The starting design was a 64-residue minibinder that lay with its first helix against the target, a DUF4240 domain-containing protein from Listeriaceae.

Target sequence: MHKQKFWKIIHTCVKRSKGDIELYEEQLEKQLNKLTIDNLIKWQLIFDEYHELSKSERLWAAAYLLNDGASDDGFDYFRAWLISHGEDIFLKVVADPDMLGTLISADIETLDEDFLGEFEEIMYVASYVYAEKTGDDDDEQFFNACEQFALTDHEKKEISQDVKLPEALDWDEDSNLALIFPQIAALKGEDA

Starting binder sequence: SEEEKEEDREYNAMIIDFNLAFLITQYERALVRNGGDVGAALQAIRPVIEDYIKLLTDVAAQAQ

Near the binder's N-terminus, E3, E7, D8 and Y11 met a mostly basic stretch of the target, V14, K15, R16 and K18. Midway along, the binder's I15, F18 and F22 covered a largely hydrophobic patch including the target's I89, M99 and L103, while N19 hydrogen-bonded to the target's D88 and K92. Farther on, the binder's Q26 and R29 reached the target's D96.

All structures and outcomes here come from computation, not measurement. Each round altered the best binder so far, called the parent sequence.

Round 1 combined E7H and F22Q. E7 had rested against the target's R16 and K18, and F22 against its K92 and M99. The pair was predicted to be strongly affinity-reducing. H7 lay against the target's K15 and K18, and Q22 kept the same neighbours as F22. Removing an acid beside basic residues could have hurt, as could placing a polar amide on methionine.

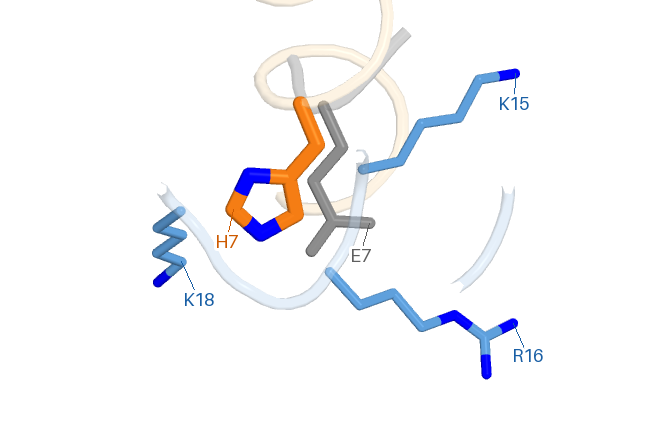
E7H beside the target's K15, R16 and K18, with the old side chain gray, the new one orange and target residues blue. These views use one predicted model apiece and draw its polar contacts as dashes; the discussion ignores those that don't recur across predictions.

Round 2 tried F18N and A21Y. F18 had spanned the target's I89, K92, V93, M99, T102 and L103, while A21 touched its T102. Together they made predicted binding far weaker. The variant had no reliable placement on the target. Asparagine probably suited the hydrophobic patch poorly, and tyrosine may have crowded a space that had held only a methyl group.

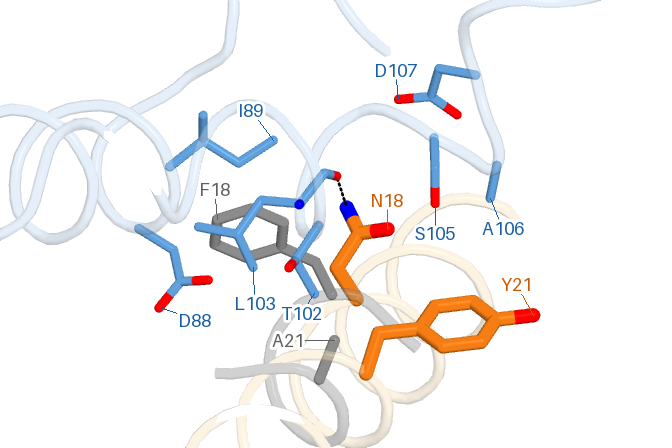
F18N and A21Y with the target's I89, T102, L103 and nearby residues.

Round 3 introduced D8L and N19Q. D8 had formed a salt bridge with the target's K15, and N19 had hydrogen-bonded to its D88 and K92. This variant was predicted to be a far weaker binder than the parent sequence. Its position was uncertain. Leucine cannot form a salt bridge, and glutamine's extra carbon may have pushed the amide out of register.

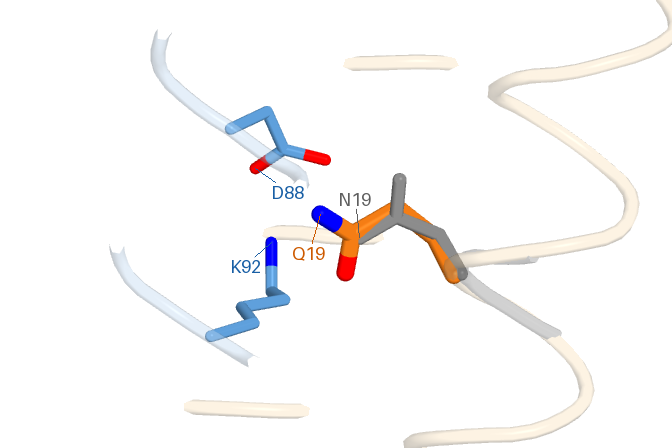
N19Q, overlaid on the parent's pose, with the target's D88 and K92.

Round 4 brought E10W and F22Y. E10 had made no consistent contact, while F22 lay on the target's K92 and M99. Engineered into the parent, the substitutions tightened predicted binding, and both were carried forward. W10 settled against the target's V14, K18 and G19, and Y22 kept its neighbours, although the binder's E3 lost its salt bridge to the target's K18. Tryptophan's broad ring, covering valine and the nonpolar stem of lysine, was a plausible source of the gain, but was not tested alone.

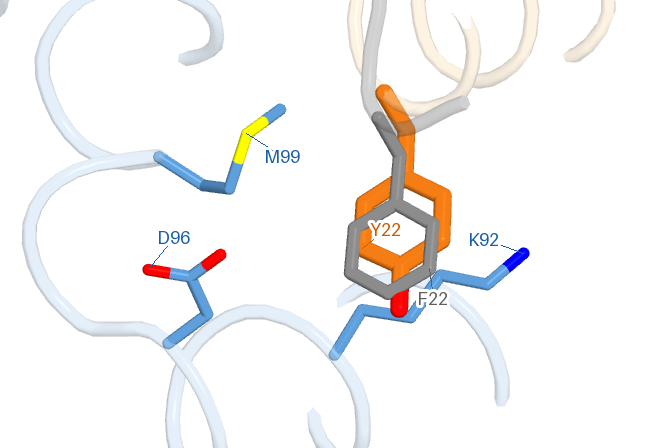
F22Y with the target's K92, D96 and M99.

Round 5 paired F18L, in the middle of the hydrophobic patch, with I45T, a second-helix position without stable target contact. For this binder, predicted association was on par with the parent, which was retained. L18 touched only the target's L103, but the binder's E4 and E7 gained salt bridges to the target's R16, perhaps offsetting the lost packing.

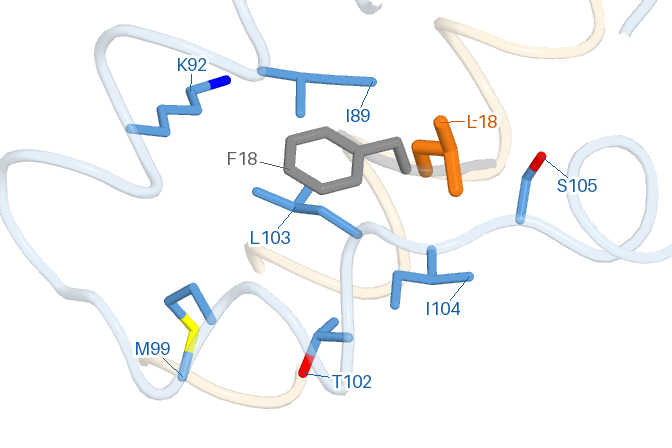
F18L among the target's I89, K92, M99 and L103.

Round 6 tested W10M and N19W. W10 had covered the target's V14, K18 and G19, and N19 had bridged its D88 and K92. The pair was predicted to be affinity-reducing. M10 found no lasting contact, and W19 leaned on the target's K92 without either hydrogen bond. Either loss could explain the decline.

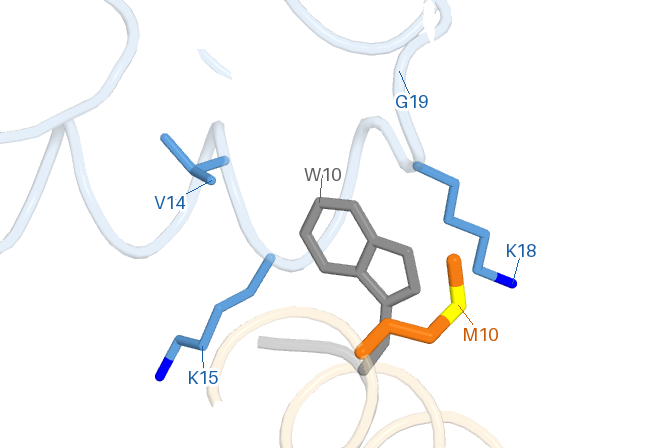
W10M with the target's V14, K15, K18 and G19.

Round 7 combined I15M, F18L, Q43A and E50D. I15 had touched the target's I89 and F18 the wider hydrophobic patch, while Q43 and E50, on the second helix, had no regular target contact. The set made predicted binding stronger and became the parent sequence. M15 lay against the target's D88, L18 and Y22 both touched its L103, and the binder's E4 and E7 formed salt bridges with its R16. Because round 5 had shown similar shifts without a gain, the other substitutions may have mattered, though none was isolated.

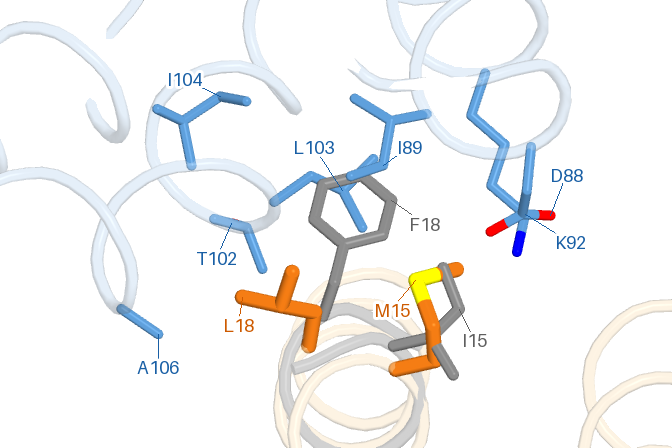
F18L and I15M near the target's D88, I89 and L103.

Round 8 introduced E4R and Y22K. E4 had paired with the target's R16, and Y22 had rested on its K92, M99 and L103. The variant was predicted to bind far more weakly than the parent. No dependable pose emerged. Both substitutions put a positive charge where it would face another, so repulsion was a likely cause.

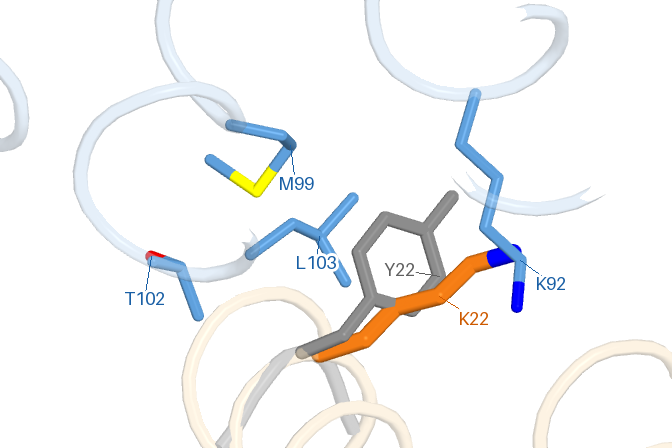
Y22K, overlaid on the parent's pose, with the target's K92, M99 and L103.

Round 9 tried E4K and N19D, changing the partner of the target's R16 and the amide that bonded to its D88 and K92. In the model, these substitutions greatly loosened binding. Again the binder could not be placed with confidence. Lysine would face arginine, while aspartate, unable to donate a hydrogen bond as asparagine does, would face another acid.

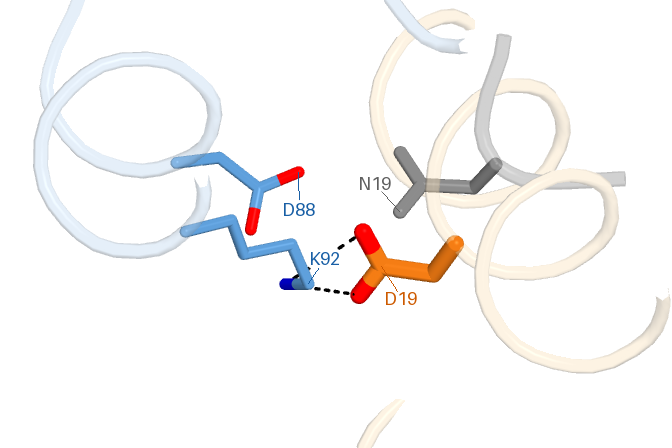
N19D with the target's D88 and K92.

Round 10 paired L18V and Y22F. Both old residues had touched the target's L103, and Y22 also its K92 and M99. Predicted association was level with the parent, which stayed in place. V18 and F22 kept those contacts, suggesting that a smaller hydrophobe sufficed at 18 and that tyrosine's hydroxyl added little.

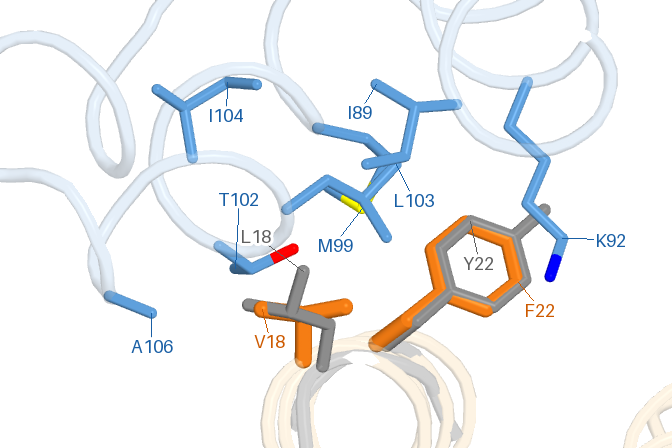
Y22F and L18V with the target's K92, M99 and L103.

Round 11 tested D8N and R29M. D8 had formed a salt bridge with the target's K15, and R29 with its D96, while also lying on its M99. The pair was predicted to be affinity-neutral and was not kept. N8 hydrogen-bonded to the target's K15, and M29 only grazed its M99. Neither salt bridge therefore seemed essential.

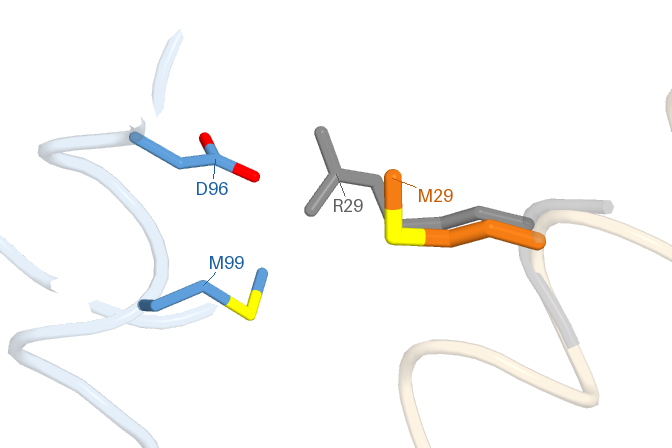
R29M with the target's D96 and M99.

Round 12 combined M14R, L18F, A21S and T57E. M14 had brushed the target's V14 and D107, L18 had touched its L103, A21 had skimmed its T102, and T57 had no persistent contact. Together they made no appreciable difference to predicted binding, so the parent stood. R14 bonded to the target's H85 and D107, F18 regained its broad footprint, and S21 met the target's T102. However, the binder's E4 and E7 lost their salt bridges to the target's R16, possibly cancelling those gains.

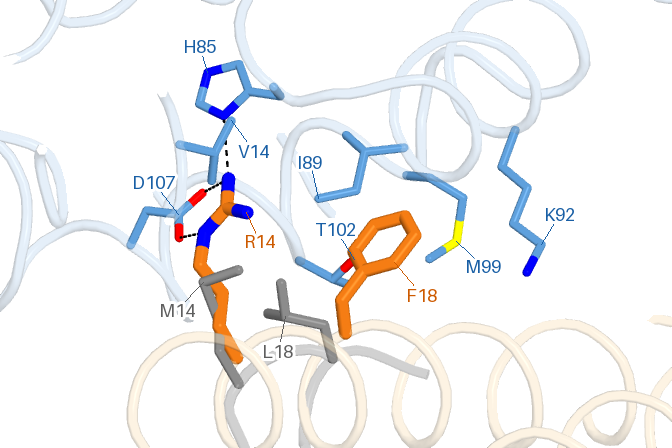
L18F and M14R with the target's H85, I89, M99 and D107.

Round 13 brought E4Y and L18N, replacing the salt bridge to the target's R16 and a hydrophobic contact with its L103. This variant was predicted to be a weaker binder than the parent. Y4 merely rested on R16, while N18 hydrogen-bonded to the target's D107 and the backbone of its L103, S105 and A106. The binder's E7, W10 and M15 each lost an interaction. The new hydrogen bonds apparently did not repay those losses and the cost of stripping water from an amide.

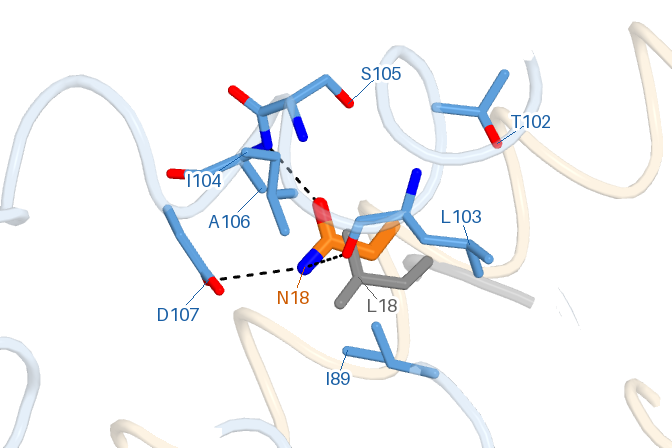
L18N with the target's L103, S105, A106 and D107.

Round 14 introduced Y22M and I24T. Y22 had lain on the target's K92, M99 and L103, while I24 had no sustained contact. Built into the parent, the pair tightened predicted binding and was carried forward. M22 kept the same neighbours, T24 stayed off the interface, and the binder's Q26 replaced R29 against the target's M99. Flexible methionine may have fitted more snugly than a ring, but the contacts alone did not explain the gain.

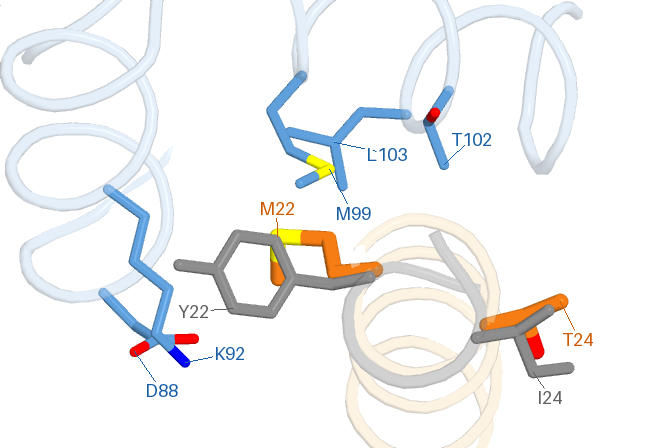
Y22M and I24T with the target's K92, M99 and L103.

Round 15 tried W10E and M22S. W10 had covered the target's V14, K15 and K18, and M22 its K92, M99 and L103. For this binder, predicted association was heavily disfavored relative to the parent. No trustworthy pose was found, plausibly because polar side chains had replaced nonpolar bulk at two separate sites.

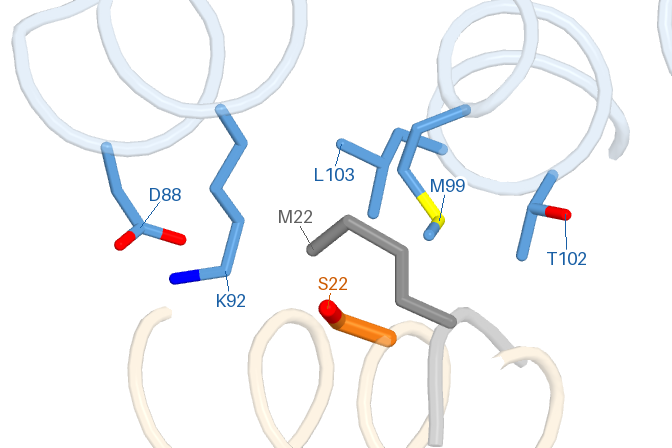
M22S with the target's K92, M99 and L103.

The best design overall came from round 14. It differed from the start by E10W, I15M, F18L, F22M, I24T, Q43A and E50D, and was predicted to bind far more strongly, with a confidently modelled interface.

Final binder sequence: SEEEKEEDRWYNAMMIDLNLAMLTTQYERALVRNGGDVGAALAAIRPVIDDYIKLLTDVAAQAQ

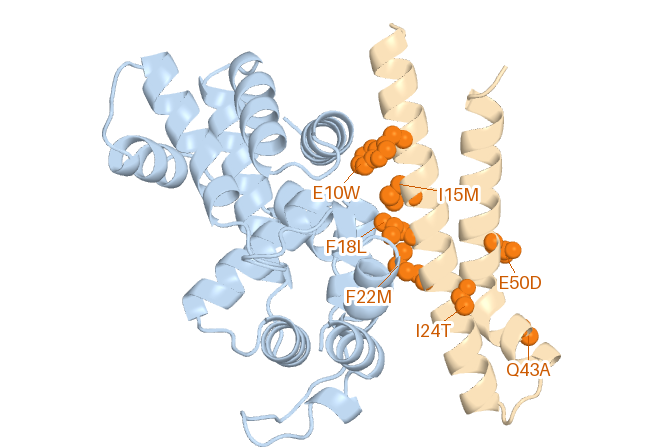
The final complex, with the target pale blue, the binder pale orange and side chains that differ from the start as orange spheres.

For this target, the predictions favored an interface carried by one helix, though every substitution was judged alongside others. Toward the target's basic stretch, they favored acids at binder positions 4 and 7, an acid or amide at 8, and tryptophan at 10. In the middle, they favored asparagine at 19 to bridge the target's D88 and K92, with methionine at 15 nearby. Against the target's M99 and L103, they favored hydrophobic side chains: leucine, valine or phenylalanine at 18, and methionine or, less strongly, an aromatic ring at 22. Arginine at 29 appeared dispensable. The choices to avoid, going by the predictions, were positive charge at 4, asparagine at 18, glutamine, tryptophan or aspartate at 19, and glutamine, lysine or serine at 22.